Minibinder design against a PhiE125 gp8 family phage protein

The starting design is an 80-residue helical minibinder that rests its first and third helices against a PhiE125 gp8 family phage protein from Rhodobacterales. All structures and binding outcomes described here are computed, and none has been measured.

Target sequence: MRLTLTTPAADLPVSLEEAKRHCRVEADDTEDDQLLEGLIAAAVDYLDGPSGILGRAIITQTWLLELPSFPVKLDLPLEPVRSVTITYLDASGAEQTLPEGAYELNARPSQRTQLALVSGTQMPVLKDTSWPVRISIIAGFGGANACPPGLKVAIKMIVGLWYEHREAIMPVDVNSGWPAPVGALLARWRIPL

Starting binder: SKEQEARFLRFIARGLVRYAKRTYRGKTPEEKEIVEKAKELLAFLKSLGDDVSDDELAEIQRRIEELSALVYEHRKRRKQ

Predicted structure:
């Protein structure tokens, strides 16, 4: 399968002003503004999206999942799922939209949302190509104002730790090397395998 | 130590580069500049050896700040 970002998040979940407040930097002290903005972006990069450690889209974003065939069941790679749209290349190579009633979304607590084929649905014939099935997935909590407060705190703690200890702290592994307070907050937001 | 600071700045720079390249597709002059600066930072990081000079360390930080400023300006403009 192939997964590609089609509509990126419109913003970062933590503002420069929020990060400065967390780091106890005066609003009018702008010396480190550009560094702090970079730290916010780097922290989000390590957490966000299907390659992030949370299994979550933080700010709403759209991903295109390309498949060789229609799945019977599929665990979607991002949470929270807001909607999906399924299109495909038919035998003639024309793009068609699969009716919404052909699949259902099964949200499961602390697990990936499952996309499941509705029983008795007849699937159209696909073009003989590598990626004829396309699933557009809209996922995320919304904008920055809709980001869960606990997740914003986790991001701010990461930024603060990096800002205070930038010469002394070496990240070992973004999946396992976090300091205990940060690790505990991130664990709350990770989707179990 | 200088070695620890170099590792830290390289780690932050890699995260920032990945964020920028993922987020911006270069469809506007502003996005094109962001993507180009991200590519230049990545190329600079790849040119570095294990022993980073004081000048190289300062250059990593300058490039982080340059790219971050472009990202920040884009974020502010989009909110307006």
């Amino acid at each position: 399968m192939r997964l590609t970002l089609t509509t990126p998040a419109a913003d970062l979940p933590v503002s420069l002003e929020e990060a400065k407040r967390h780091c106890r930097v005066e609003a009018d002290d702008t010396e480190d503004d550009q560094l702090l903005e970079g730290l916010i972006a780097a922290a989000v990069d390590y957490l966000d999206g299907p390659s992030g450690i949370l299994g979550r889209a933080i700010i709403t974003q759209t991903w295109l999942l390309e498949l060789p065939s229609f799945p019977v069941k599929l665990d979607l790679p991002l949470e929270p799922v807001r909607s999906v749209t399924i299109t495909y290349l038919d035998a003639s190579g024309a793009e068609q939209t699969l009716p919404e009633g052909a699949y259902e979304l099964n949200a499961r607590p602390s697990q990936r949302t499952q996309l499941a084929l509705v029983s008795g649905t007849q699937m159209p014939v696909l073009k003989d190509t590598s990626w004829p099935v396309r699933i557009s997935i809209i996922a995320g909590f919304g904008g920055a104002n809709a980001c869960p407060p606990g997740l914003k705190v986790a991001i701010k703690m990461i930024v603060g730790l990096w800002y205070e200890h930038r010469e002394a702290i070496m990240p070992v592994d973004v999946n396992s090397g976090w300091p205990a307070p940060v690790g505990a907050l991130l664990a709350r937001w990770r989707i179990p395998l | 130590s200088k070695e620890q600071e170099a590792r830290f700045l390289r780690f932050i720079a890699r995260g920032l580069v990945r964020y920028a390249k993922r987020t911006y597709r270069g469809k506007t002059p502003e996005e094109k500049e962001i993507v180009e600066k991200a590519k230049e930072l990545l190329a600079f990081l790849k040119s570095l050896g294990d022993d980073v000079s004081d000048d190289e360390l300062a250059e990593i930080q300058r490039r982080i700040e340059e790219l971050s400023a472009l990202v920040y300006e884009h974020r502010k403009r989009r909110k307006q």

On the binder's first helix, F8, F11 and I12 gather around target W162, Y19 lies against target L12 and A41, and R18 and R22 pair with target D45 and D48. The third helix runs past target Q34 and E37, with binder R75 bridging target D11 and E37. Substitutions always refer to the binder, and each round is compared with the reference, the best design up to that point.

In round 1, I12V+R25K ranks lower than the starting design. Binder I12 touches target L39, A42 and W162, whereas the shorter valine keeps only L39. Lysine at 25 loses the arginine's hydrogen bond to the backbone of target T6. Either loss could be responsible, and both substitutions are dropped.

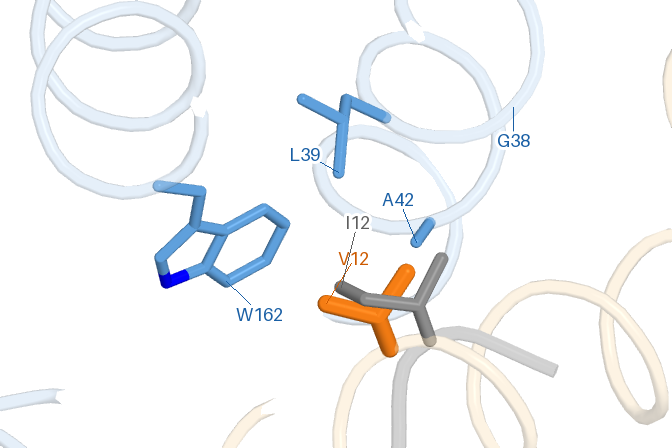
I12V near target L39, A42 and W162, with the old side chain in gray, the new one in orange and target residues in blue. Dashes in these pictures mark polar contacts in a single prediction; only those that persist from model to model count as bonds in the text.

Round 2 tries V71L, and predicted affinity rises. Valine only grazes target E37, and leucine grazes both E37 and A41. Elsewhere, binder F11 gains target M170 while binder I12 loses target A42. These small shifts do not clearly explain the gain, though leucine generally suits a helix better than valine. This design becomes the reference.

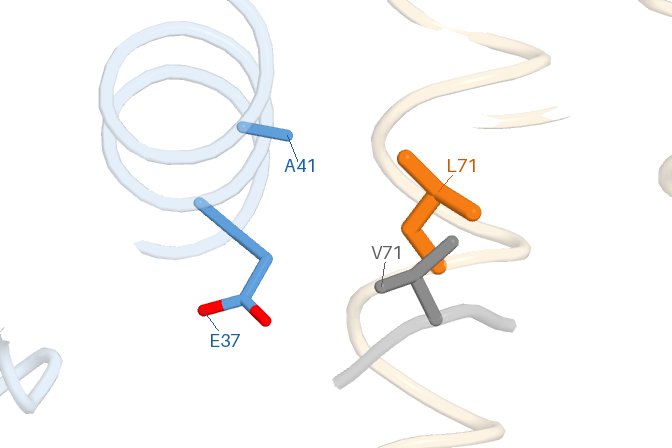
V71L beside target E37 and A41.

With I12A+A69K in round 3, computed binding goes down sharply. Alanine at 12 gives up the packing against target L39 and W162, while lysine at 69 touches target Q34 just as alanine did. The vacated hydrophobic patch is the likelier cause, although the pair is not separated.

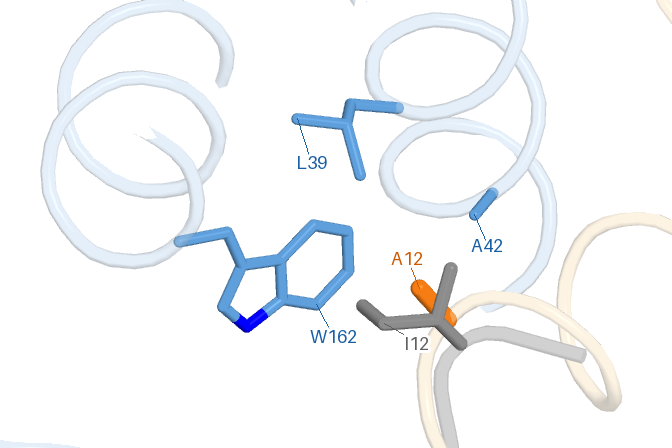
I12A with target L39, A42 and W162.

Round 4, I12Q, ranks far lower. Glutamine still reaches target L39 but not W162, and it brings a polar amide to a greasy surface. Valine, alanine and glutamine all lose the tryptophan contact, which suggests that isoleucine has the right bulk and character here.

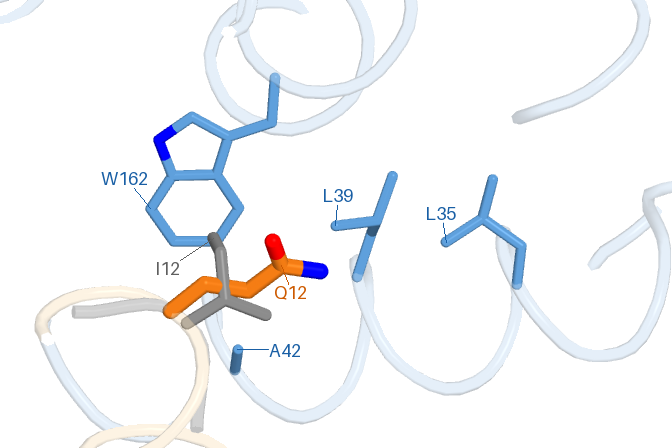
I12Q among target L35, L39, A42 and W162.

R22K, in round 5, leaves predicted affinity about level. Lysine keeps the salt bridge to target D48 and the contact with target L5, and adds target W63, but loses the hydrogen bond to the D48 backbone. A long, positive side chain seems sufficient. The reference keeps arginine.

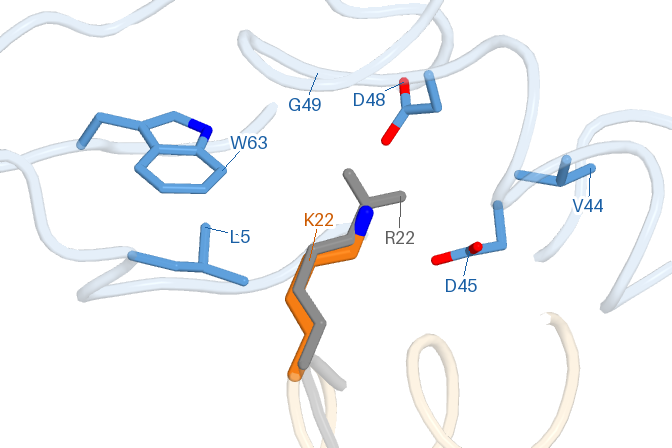
R22K near target L5, D48 and W63.

Round 6 makes R75T, which the model finds far less likely to bind. The arginine forms salt bridges with target D11 and E37, lies against target L12 and hydrogen-bonds to the backbone of target V14. Threonine has neither the reach nor the charge for this, and the model can no longer place the binder reliably.

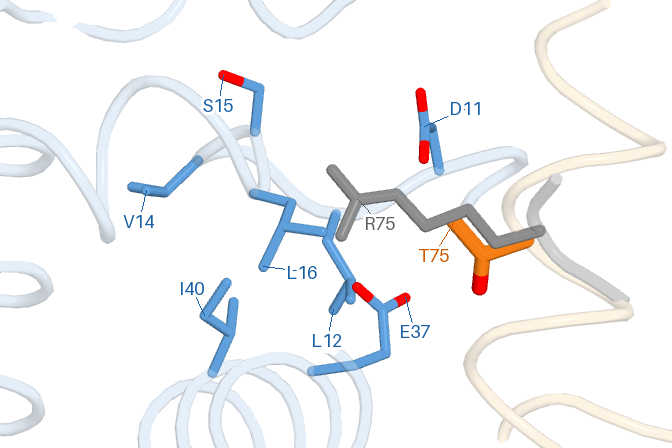
R75T laid onto the earlier design's pose, near target D11, V14 and E37.

In round 7, Y19F+R75I is computed to be strongly unfavorable. No dependable pose emerges. Phenylalanine retains the ring that meets target L12 and A41, but isoleucine cannot pair with the target's acids. Given round 6, losing binder R75 may be enough to explain the result.

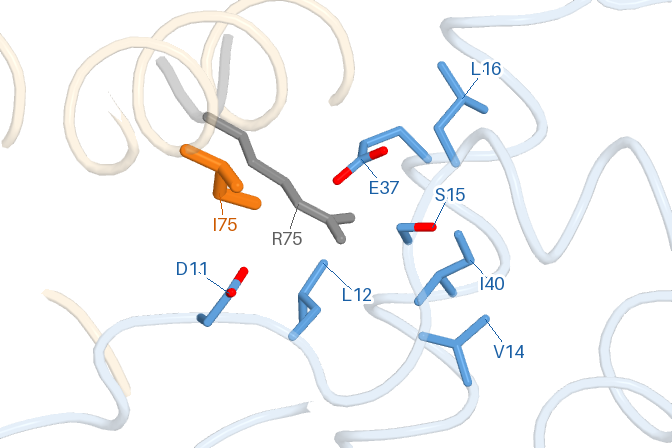
R75I with target D11, L12, V14 and E37.

Predicted affinity falls steeply in round 8 with Y19K, and the binder's placement becomes uncertain. Tyrosine covers target L12 and A41 with a broad ring, which a thin, charged lysine probably cannot do. This single substitution shows that position 19 matters in its own right.

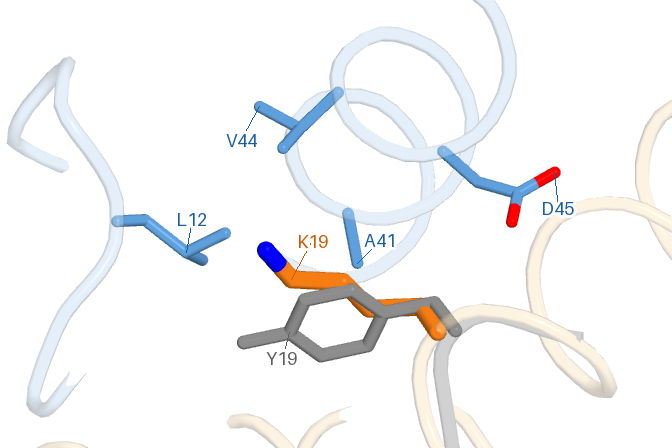
Y19K laid onto the earlier design's pose, beside target L12, A41 and D45.

Round 9 combines R7W+G15M+A69Y+R75E and ranks far lower, with no trustworthy pose. Glutamate at 75 would put a negative charge between target D11 and E37, where repulsion is expected. The other substitutions all add bulk, including at binder G15 next to target A42, D45 and Y46, but cannot be judged individually.

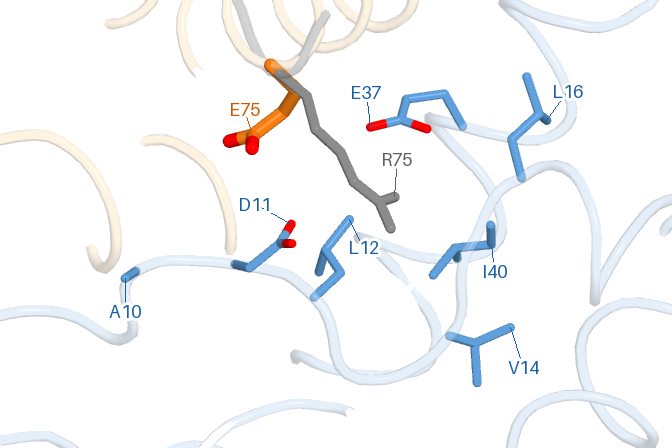
R75E laid onto the earlier design's pose, near target D11 and E37.

For L16G+R18H+Y19W+R75M in round 10, computed binding drops heavily. The model settles on no clear arrangement. The set removes the leucine that lies over target G38, enlarges the ring at 19, and replaces the arginines paired with target D45, D11 and E37. Methionine at 75 is long but uncharged, consistent with a need for positive charge there, though any of these changes could contribute.

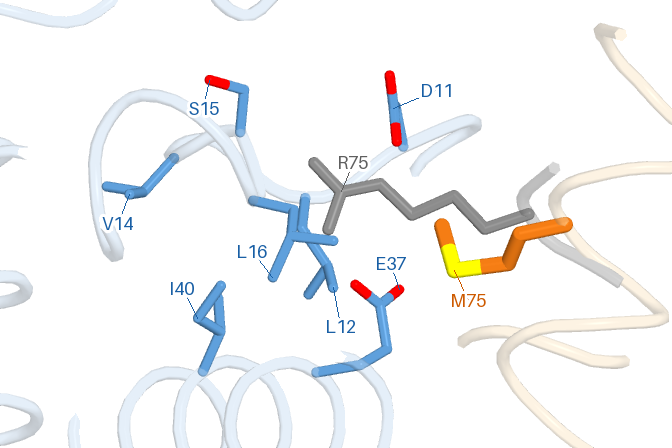
R75M laid onto the earlier design's pose, with target D11, L12 and E37.

Round 11, F11M+Q61K, ranks higher. Methionine preserves the packing on target Y46 and W162 and the backbone hydrogen bond to Y46, and exchanges target M170 for W178. Position 61 has no steady target contact before or after, while binder E73 gains a hydrogen bond to target Q34. A flexible methionine may fit well among the aromatic rings, but its share of the gain is unknown. Both substitutions enter the reference.

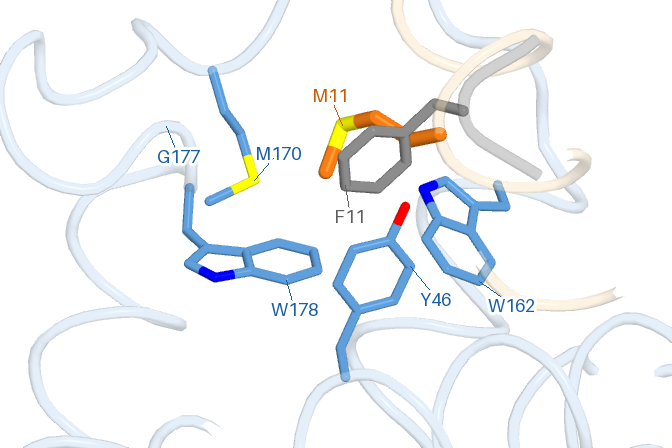
F11M among target Y46, W162, M170 and W178.

S68V in round 12 is much less likely to bind, by the model, and yields no reliable pose. In the reference, the serine only brushes target Q34, L35 and G38, so little direct contact is at stake. More plausibly, the helices pass too closely here to admit a branched valine.

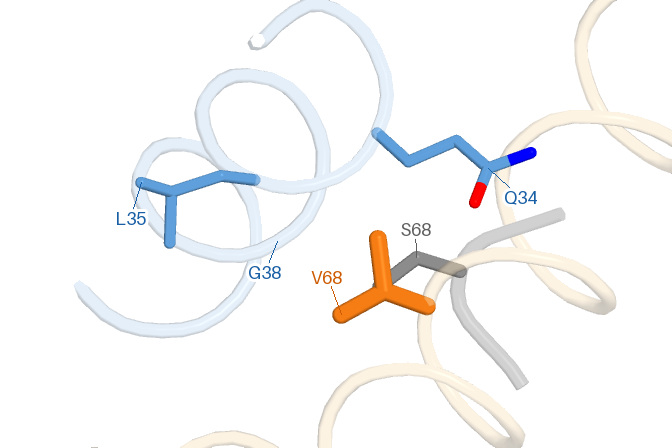
S68V facing target Q34, L35 and G38.

Round 13 introduces S1Y+F8W+I12F+Y19D, and predicted affinity falls a long way. The binder again lacks a well-defined position. Larger rings at 8 and 12 may crowd target W162, while aspartate at 19 removes the cover over target L12 and A41 and brings negative charge near target D45. The individual effects remain unresolved.

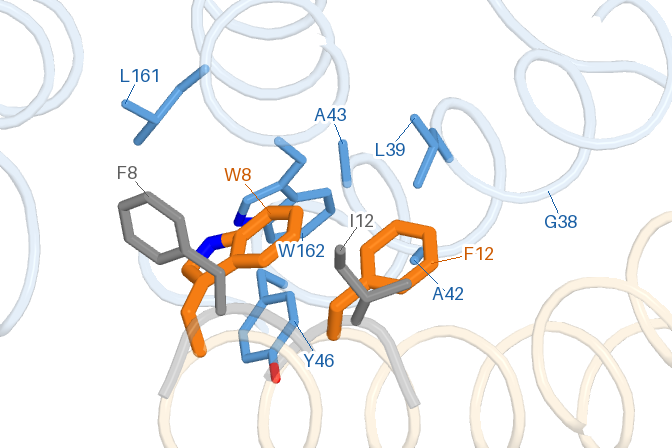
F8W and I12F laid onto the earlier design's pose, near target L39, L161 and W162.

With R7E+F8R+M11F+G15H in round 14, computed binding goes up. Histidine at 15 packs against target A42, D45 and Y46, which glycine hardly reached, and hydrogen-bonds to D45. Arginine at 8 gives up target L161 but stays against target W162, adding hydrogen bonds to its backbone and to target H165. The restored F11 rests on target Y46 and W162, and position 7 loses its contact with target V172. Filling the space at 15 is an attractive explanation, but no variant isolates it. The whole set is carried into the reference.

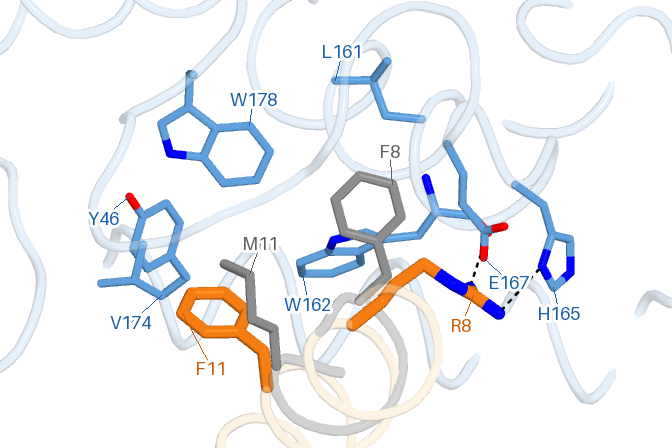
F8R and M11F near target Y46, W162 and H165.

Round 15, S1A+Q4M+R8K+R22K, ranks about the same. Alanine at 1 gains target I169, and methionine at 4 skims target A168 to M170. Lysine at 8 stays on target W162 and hydrogen-bonds to the backbone of target H165 and R166. Lysine at 22 keeps a salt bridge to target D45 but loses target D48. Gains and losses may cancel, and the reference stands.

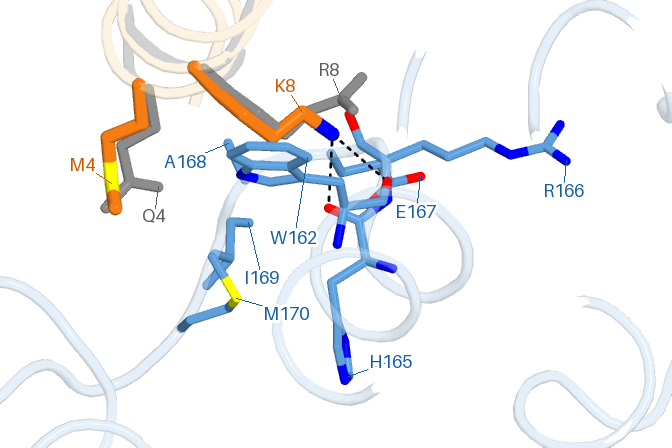
R8K and Q4M along target W162 and the stretch from H165 to M170.

In round 16, R25V leaves computed binding essentially unchanged. The binder's loop arginine hydrogen-bonds to the backbone of target L5 and T6, whereas valine makes no lasting contact. Those bonds at the edge of the interface appear dispensable, which points toward I12V as the costly part of round 1. The substitution is not kept.

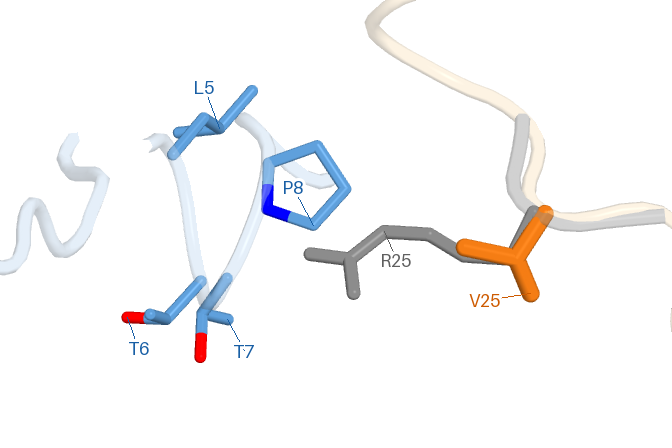
R25V beside target L5, T6, T7 and P8.

Predicted affinity holds roughly steady for R8S+K79R in round 17, so the reference stays. Serine loses the packing and hydrogen bonds at target W162 and H165, and position 79 goes from brushing target E17 to no steady contact. This suggests that binder R8, despite its contacts, is not the main source of the gain in round 14.

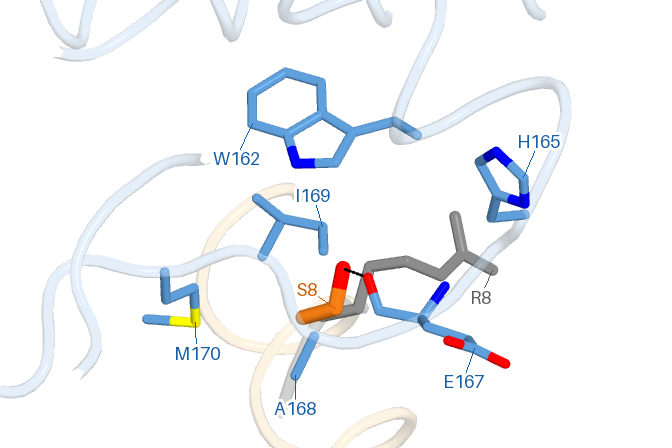
R8S near target W162, H165 and E167.

The best design overall comes from round 14. It ranks far higher than the start and has a confidently modelled interface. It carries R7E+F8R+G15H+Q61K+V71L, with position 11 back at phenylalanine.

Final binder: SKEQEAERLRFIARHLVRYAKRTYRGKTPEEKEIVEKAKELLAFLKSLGDDVSDDELAEIKRRIEELSALLYEHRKRRKQ

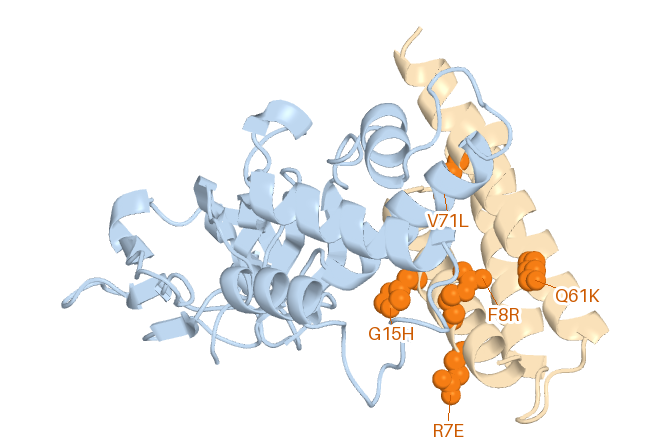
The whole final complex, with the target in pale blue, the binder in pale orange and the side chains that differ from the start as orange spheres.

Against this target, the predictions favor a binder with R75 between target D11 and E37, an aromatic ring such as Y19 over target L12 and A41, and hydrophobic I12 against target L39 and W162. Binder position 68 is best left as a small serine, and position 71 does better as leucine than as valine. Phenylalanine or methionine at binder position 11 serves target Y46 and W162. The top-ranked design also meets the acidic patch at target D45 and D48 with binder H15, R18 and R22, and lysine is tolerated at 22. Binder positions 8, 25 and 79 appear forgiving. The predictions argue against removing the positive charge at 75, putting a charged residue at 19, making 12 smaller or polar, and placing a branched side chain at 68.